# Shaping a nanobody against a DUF1127 protein

The target is a DUF1127 domain-containing protein from Rhodobacterales. Its binding site consists mostly of helical surface, with an adjoining loop, and mixes acidic side chains with hydrophobic ones.

Target sequence: MSISSTHNDTALGDLKHKFASAFQTIAESWNTYRRKRQAYTTTFAELAGLSARDLADLGFSRGDIRRVAREAAEMV

Starting nanobody: QVQLVESGGGLVQPRGSLRLSCAASGFIKGILIRSWYRQAPGKEREMVSTILINFDYTNYSDSVKGRFTISRDNAKNTVYLHMNSLKPEDTAVYYCNARNKDISPWGQGTQVTVSS

Modelled complex:
């Protein structure tokens, strides 16, 4: 019977912590990307669906839509 | 169907302030564009301010920039128009509008009168 190995348990615990931290970082980055992407696509679709007259009433042209959608994504 | 109800209009002295409210009820999912318009007697309805309510993108007509502020309270499905430094030229019926590609409901309007 080995009196092993608090060092093995500690090293394994350190390795588990590193993997969990990396996974959490990747998951958080992915969630941020999805939120920003969703804000962009939603805003783009809503403005792109309007007529030129409706856009002009709101103070936009078609050329503004991509910029506004990008700004929406930045604010998320 | 979506209903919009404006409130907060009234009579105010020049250089005074008012806050208009536009409460939305009914099915409002996916209608993120909200605007204030106004119409003075004998004039066409004109855009005053617009907000995209899922974030604070705002736009203003030149005539109100620096004096009016549009804001939102999404928990109450309400947008506001904070009107400062009011002038007699701001006298009009103010209408709230919500719109997307499919629908564009309007409120009944609220009168704002700035005495000369």
């Amino acid at each position: 019977m080995s009196i092993s190995s608090t060092h093995n348990d500690t090293a394994l615990g350190d390795l588990k912590h590193k993997f969990a931290s990396a996974f959490q970082t990747i998951a958080e980055s992915w969630n941020t990307y999805r939120r920003k992407r969703q804000a962009y696509t939603t805003t783009f679709a809503e403005l792109a669906g309007l007529s030129a007259r409706d856009l002009a009433d709101l103070g936009f042209s078609r050329g503004d839509i991509r910029r506004v959608a990008r700004e929406a994504a930045e604010m998320v | 169907q979506v209903q919009l109800v404006e409130s907060g209009g009234g009579l105010v002295q020049p250089r005074g302030s008012l806050r208009l409210s536009c409460a939305a009820s009914g099915f409002i999912k996916g209608i993120l564009i909200r605007s204030w318009y106004r119409q003075a007697p004998g004039k066409e309805r004109e855009m005053v301010s617009t907000i995209l309510i899922n974030f604070d993108y705002t736009n203003y007509s030149d005539s109100v920039k620096g004096r009016f502020t549009i804001s939102r309270d999404n928990a109450k499905n309400t947008v506001y128009l904070h009107m400062n430094s009011l002038k007699p030229e701001d006298t009009a019926v103010y209408y709230c509008n919500a719109r997307n590609k499919d629908i564009s409901p309007w409120g009944q309007g609220t009168q704002v009168t700035v005495s000369s």

Residues are numbered sequentially along each chain, without an antibody numbering scheme. All structures and binding changes here are computed, and none has been checked by measurement.

At the start, binder I33, M47 and T50 gather around target L58. The nanobody's CDR2 loop reaches the target's last helix, while R99 in CDR3 pairs with target D54. Each round alters the reference, meaning the best design so far. Substitutions always belong to the binder.

## CDR3 and the acidic patch

Round 1 makes L32I+R99V, and computed binding goes down sharply. In the reference, binder L32 in CDR1 rests on target E46, while R99 forms a salt bridge with target D54 and lies against L58. Valine cannot supply that charge pair, but the variant has no reliable modelled position, so neither substitution can be singled out.

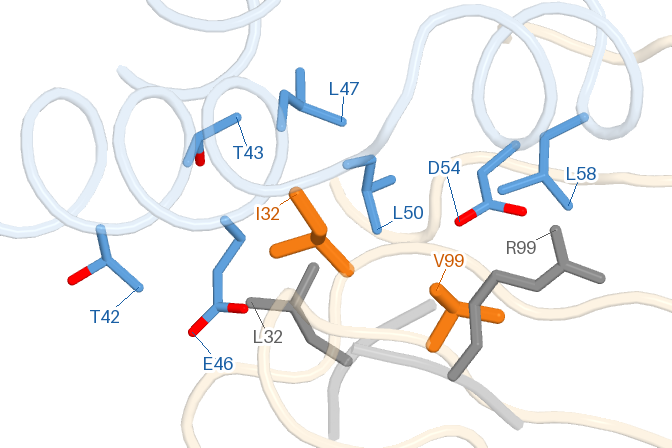
L32I+R99V near target E46, D54 and L58, with old side chains gray, new ones orange and target residues blue. Here and below, any dashes link polar atoms that lie close in one sampled model; only those that persist from model to model count as bonds in the text.

In round 2, D56Y+R99V comes out behind in the prediction. Binder D56 in CDR2 only grazes target M75, and again the variant cannot be placed with confidence. Removing the arginine's charge is a plausible cause in both rounds.

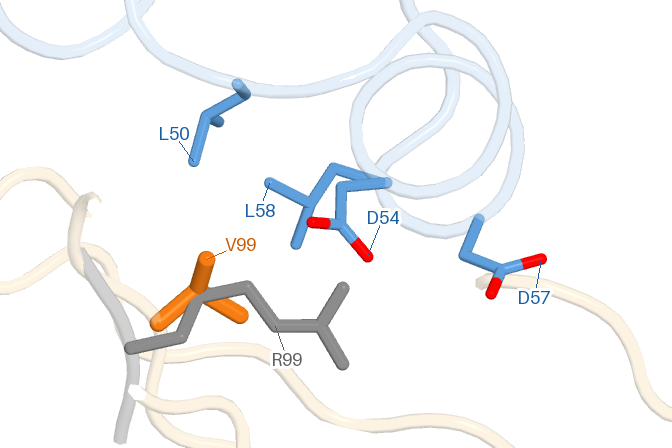
R99V beside target D54, D57 and L58.

## CDR2 and the helical face

Round 3 tests Y57V alone, which is predicted to destabilize the complex. The binder's tyrosine spans target F60, V68 and E71, whereas valine just brushes L58. A short side chain apparently cannot cover this largely hydrophobic surface.

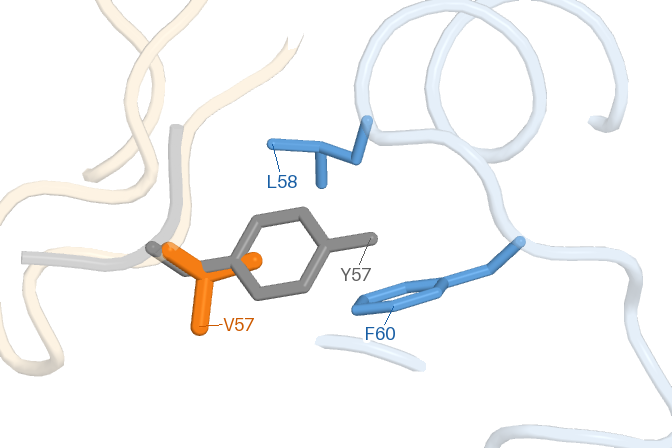
Y57V near target L58 and F60, with the old binder superimposed on the new pose.

With R34M+F55Y in round 4, computed binding goes up, and this design becomes the reference. Position 34 in CDR1 makes no lasting contact in either form. Binder Y55 keeps the phenylalanine's contact with target A72 and adds packing and a hydrogen bond to T43. The nanobody shifts, letting its framework Y37 hydrogen-bond to target D57. The new hydroxyl may help, though the substitutions are not tested separately.

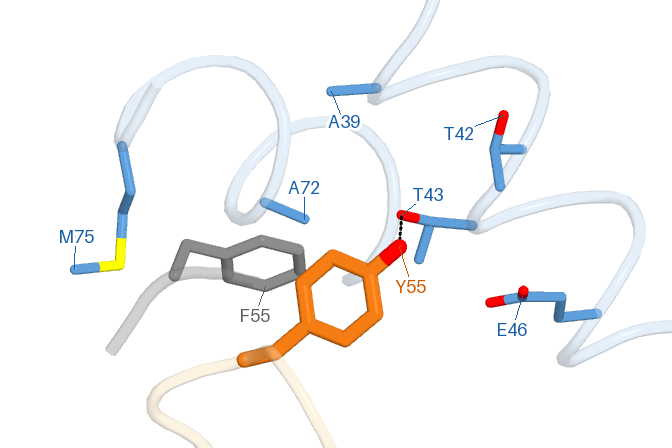
F55Y among target T43, A72 and M75.

Round 5, Y57V+R99K, falls behind in the prediction. Binder V57 gives up the packing on target F60 and V68. R99 now bridges target D54 and D57, but lysine retains only D54. Either loss could contribute.

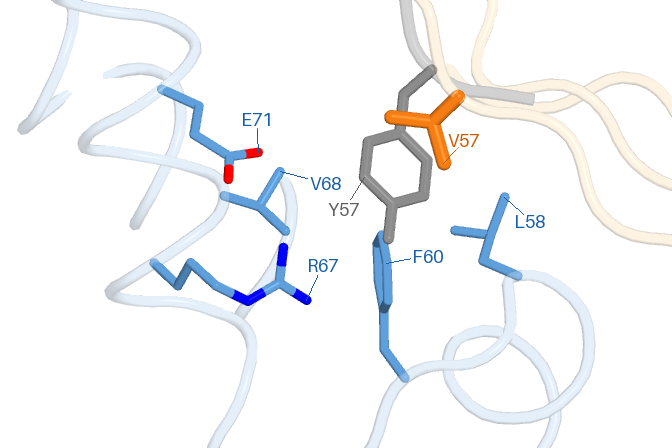
Y57V beside target F60, V68 and E71.

## Around the target's loop

Round 6 introduces N59Y+K101L, which is predicted to destabilize the complex greatly. Binder N59 in CDR2 hydrogen-bonds to the backbone of target D57 and touches L58, while K101 in CDR3 hardly reaches target G49. Tyrosine might be too bulky to replace N59, but no dependable pose emerges to show this.

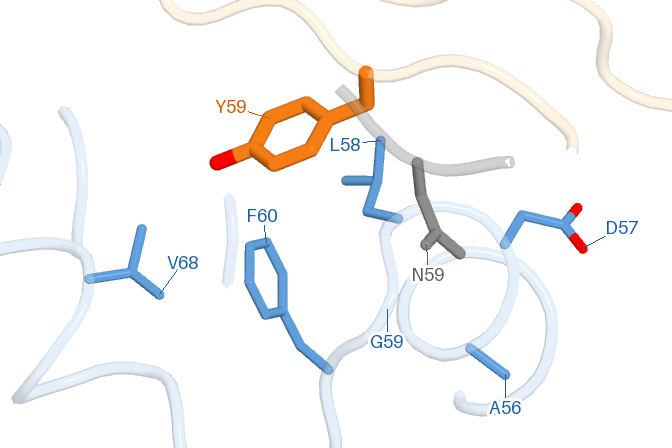
N59Y near target D57, L58 and G59.

For T50D+D56G in round 7, computed binding drops steeply. Binder T50 in CDR2 lies against target D57 and L58; aspartate keeps only L58, and G56 scarcely meets target M75. The nanobody moves and loses its Y37 hydrogen bond. A carboxylate probably sits poorly beside a leucine and an acid, although glycine could also loosen CDR2.

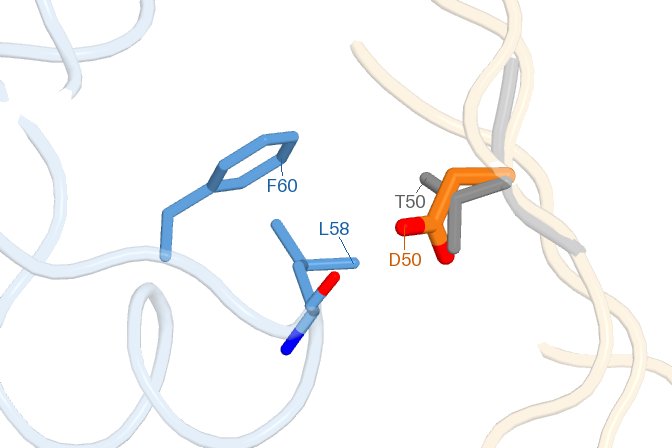
T50D near target L58 and F60, with the old binder overlaid on the new pose.

Round 8 pairs T50Y+S104E and comes out far behind in the prediction. Binder Y50 also keeps only target L58, and the pose shifts, again breaking the Y37 bond. In CDR3, where S104 had no steady partner, glutamate forms a salt bridge with target R53 but sits near the like charges of D54 and D57. Repulsion, bulk at position 50, or both may outweigh the new bridge.

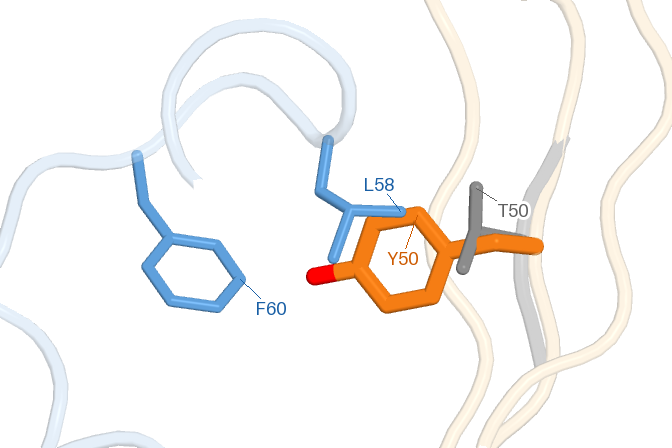
T50Y near target L58 and F60, with the old binder overlaid on the new pose.

Round 9 isolates R99K, and computed binding goes down. Lysine preserves the charge and the salt bridge to target D54 but loses the one to D57. Arginine's broad guanidinium group seems better suited to these aspartates than a compact amino group.

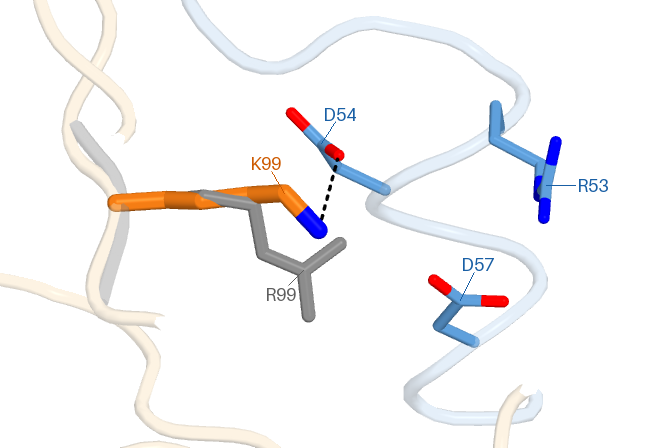
R99K beside target R53, D54 and D57.

In round 10, T50I+Y57N is predicted to be strongly destabilizing. It removes the binder's hydroxyl beside target D57 and L58, along with the ring covering F60 and V68. The variant's placement is uncertain, though losing that ring fits round 3.

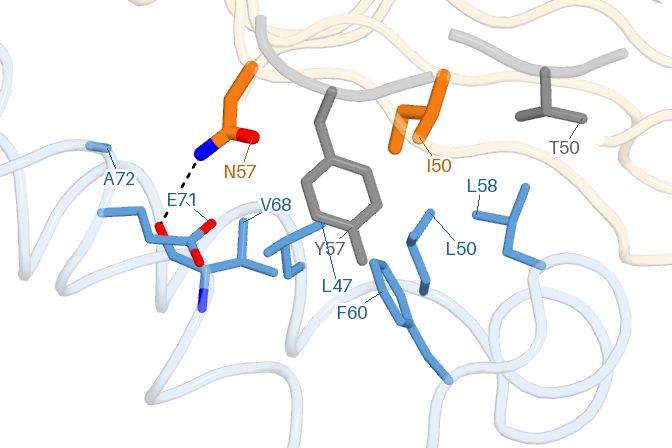
T50I+Y57N among target L58, F60, V68 and E71.

## CDR1 and the neighboring CDR2 contacts

Round 11 makes I31K, which comes out ahead in the prediction and is carried forward. Neither side chain at this CDR1 position holds a steady target contact, so the effect appears indirect. The nanobody settles differently: its Y37 and T50 hydrogen-bond to the backbone of target D57 and L58, respectively, and M47 meets L58. Meanwhile, binder L32 leaves target E46 and L50. The contacts do not reveal why lysine brings this about.

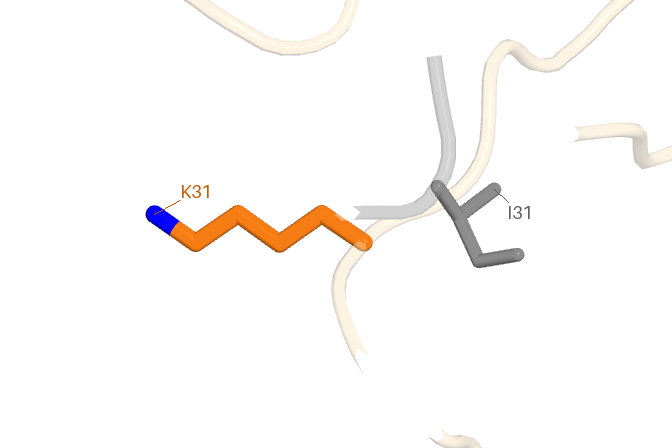
I31K, with no target residue near enough to be drawn.

With Y55G+D56V in round 12, computed binding falls a long way. Binder Y55 now lies on target A39, T42 and V76, all of which glycine abandons. V56 gains packing on target M75, but binder N54 loses a hydrogen bond to target E46. The added contact seems a poor exchange for the ring.

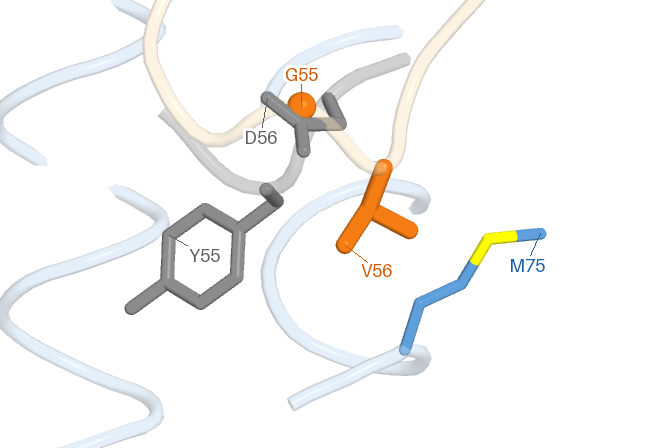
Y55G+D56V near target M75, with the old binder superimposed on the new pose.

Round 13, S35Y+Y57V, lands far behind in the prediction. In CDR1, S35 only skims target L58, whereas tyrosine hydrogen-bonds to target D54 and D57. However, binder V57 touches just L58 and F60, giving up V68, A72 and a hydrogen bond to E71. The pose shifts, and the backbone bonds made by binder Y37 and T50 disappear. New hydrogen bonds need not repay what is displaced.

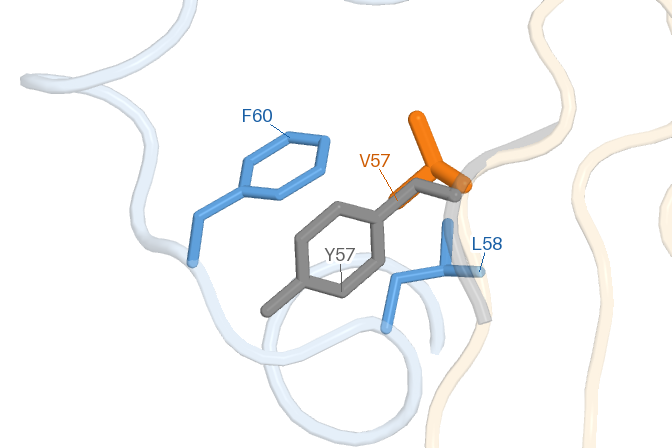
Y57V near target L58 and F60, with the old binder superimposed on the new pose.

Round 14 applies R99K to the current reference and is predicted to destabilize the complex severely. Lysine packs against target L50, D54 and L58 but again misses the D57 salt bridge. Binder T50 also loses its bond to the target backbone, and L52 leaves target L47. This wider disturbance may explain why the cost exceeds that in round 9.

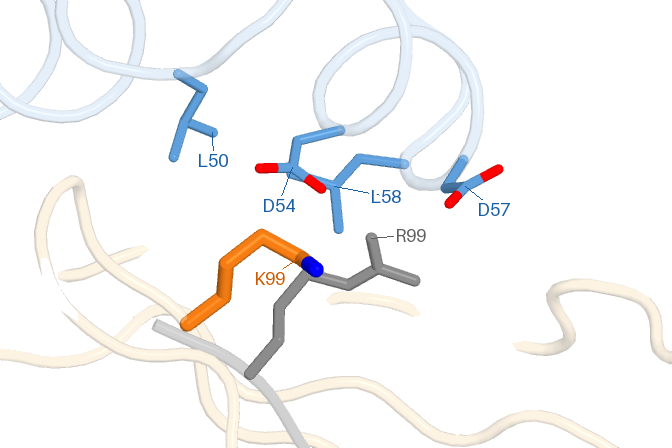
R99K among target L50, D54, D57 and L58.

In round 15, I33T+I53L is predicted to stabilize the complex and becomes the reference. Binder T33 in CDR1 keeps the isoleucine's contact with target L58. In CDR2, L53 gives up the packing and backbone hydrogen bond that I53 made with target E46. Binder R99 also lets go of target D57 and L58, so its D57 bridge is apparently dispensable here. These losses do not explain the gain.

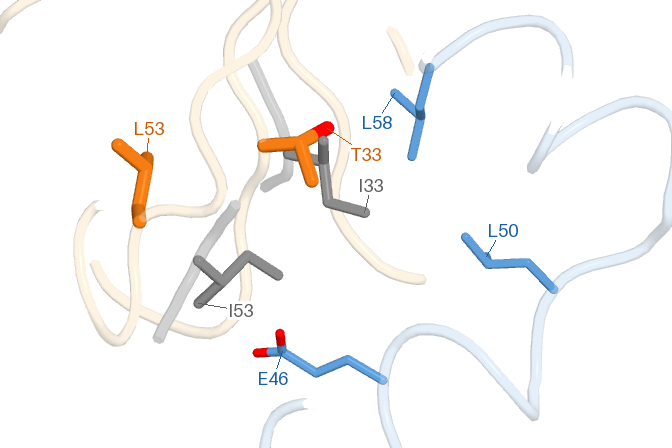
I33T+I53L near target E46, L50 and L58.

Round 16 tries N54Y+Y57R, and computed binding goes down markedly. Binder N54 touches target T42 and hydrogen-bonds to E46, while Y57 covers target F60, V68, E71 and A72. Arginine could in principle pair with E71, but it lacks the aromatic face. No trustworthy pose is available to separate the effects.

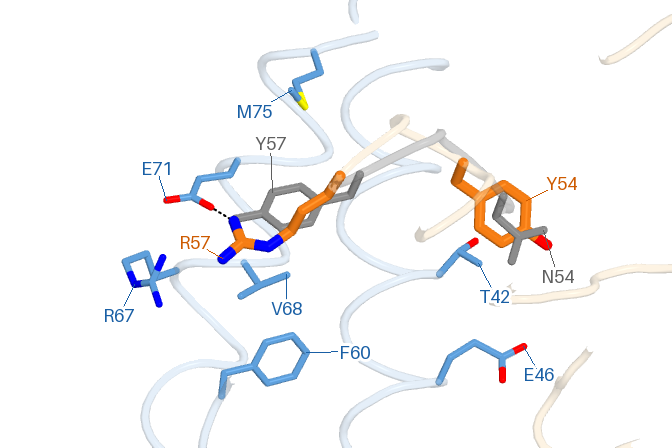
N54Y+Y57R among target T42, E46, F60 and E71.

T33Q+R99Q, in round 17, comes out behind in the prediction. Binder Q33 still contacts target L58. Q99 rests against target D54 and L58 but, being neutral, cannot form the salt bridge, which is the likelier source of the loss.

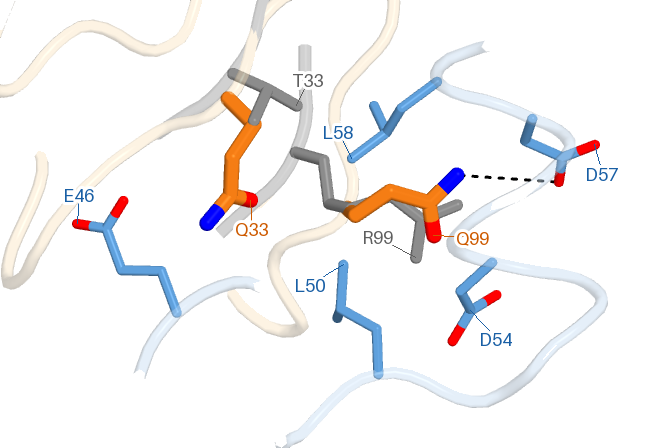
T33Q+R99Q near target D54, D57 and L58.

Round 18 makes K31I+Y55N and is predicted to destabilize the complex. Binder position 31 still has no steady partner. N55 hydrogen-bonds to target T43 but surrenders the ring's packing on A39, T42 and V76. A polar contact alone may be insufficient here, although undoing round 11 could also account for the result.

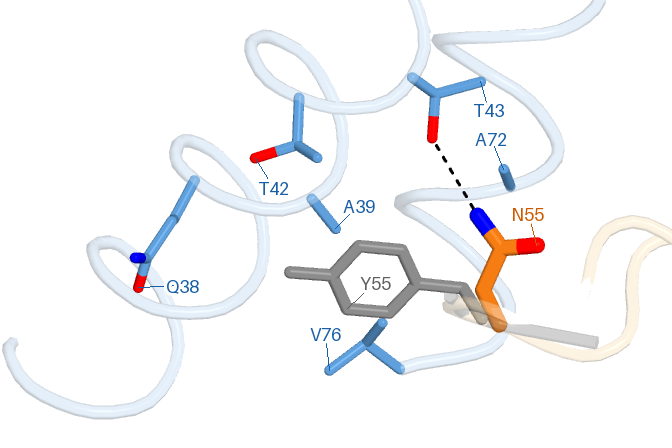
Y55N among target A39, T42, T43 and V76.

For L52Q+N54V in round 19, computed binding declines sharply. Binder L52 in CDR2 nestles against target L47 and F60, while N54 hydrogen-bonds to target E46. The substitutions put a polar group at the hydrophobic contact and a hydrophobic group at the polar one. That mismatch is a plausible cause, but the variant's position is unresolved.

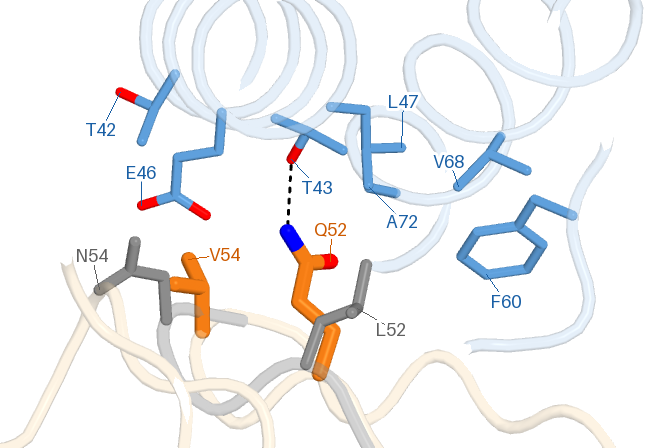
L52Q+N54V near target E46, L47 and F60.

## The interface as a whole

The best design is that of round 15, carrying I31K+I33T+R34M+I53L+F55Y. It comes out far ahead of the start in the prediction, with a confidently modelled interface.

Final nanobody: QVQLVESGGGLVQPRGSLRLSCAASGFIKGKLTMSWYRQAPGKEREMVSTILLNYDYTNYSDSVKGRFTISRDNAKNTVYLHMNSLKPEDTAVYYCNARNKDISPWGQGTQVTVSS

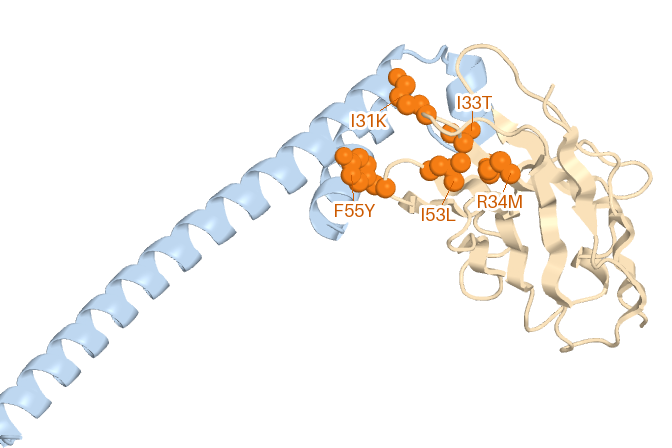
The final complex, with the target pale blue, the binder pale orange and side chains changed from the start as orange spheres.

The predictions favor tyrosine at binder position 57, covering target F60, V68 and A72 and hydrogen-bonding to E71, and arginine at 99, paired with target D54. These preferences have the most direct support, along with lysine over isoleucine at 31, away from the contact surface.

Paired substitutions suggest keeping an aromatic ring at binder position 55 against target A39, T42 and V76, a hydrophobic residue at 52 against target L47 and F60, and a small hydrogen-bond donor at 54 for target E46. Around target L58, the modelled interface uses binder T33, M47 and T50 for packing, with Y37, T50 and N59 bonding to the target's backbone.

The predictions argue against shrinking the tyrosines at 55 and 57 or replacing R99, even with lysine. More tentatively, they discourage larger or acidic side chains at 50 and added negative charge near target D54 and D57.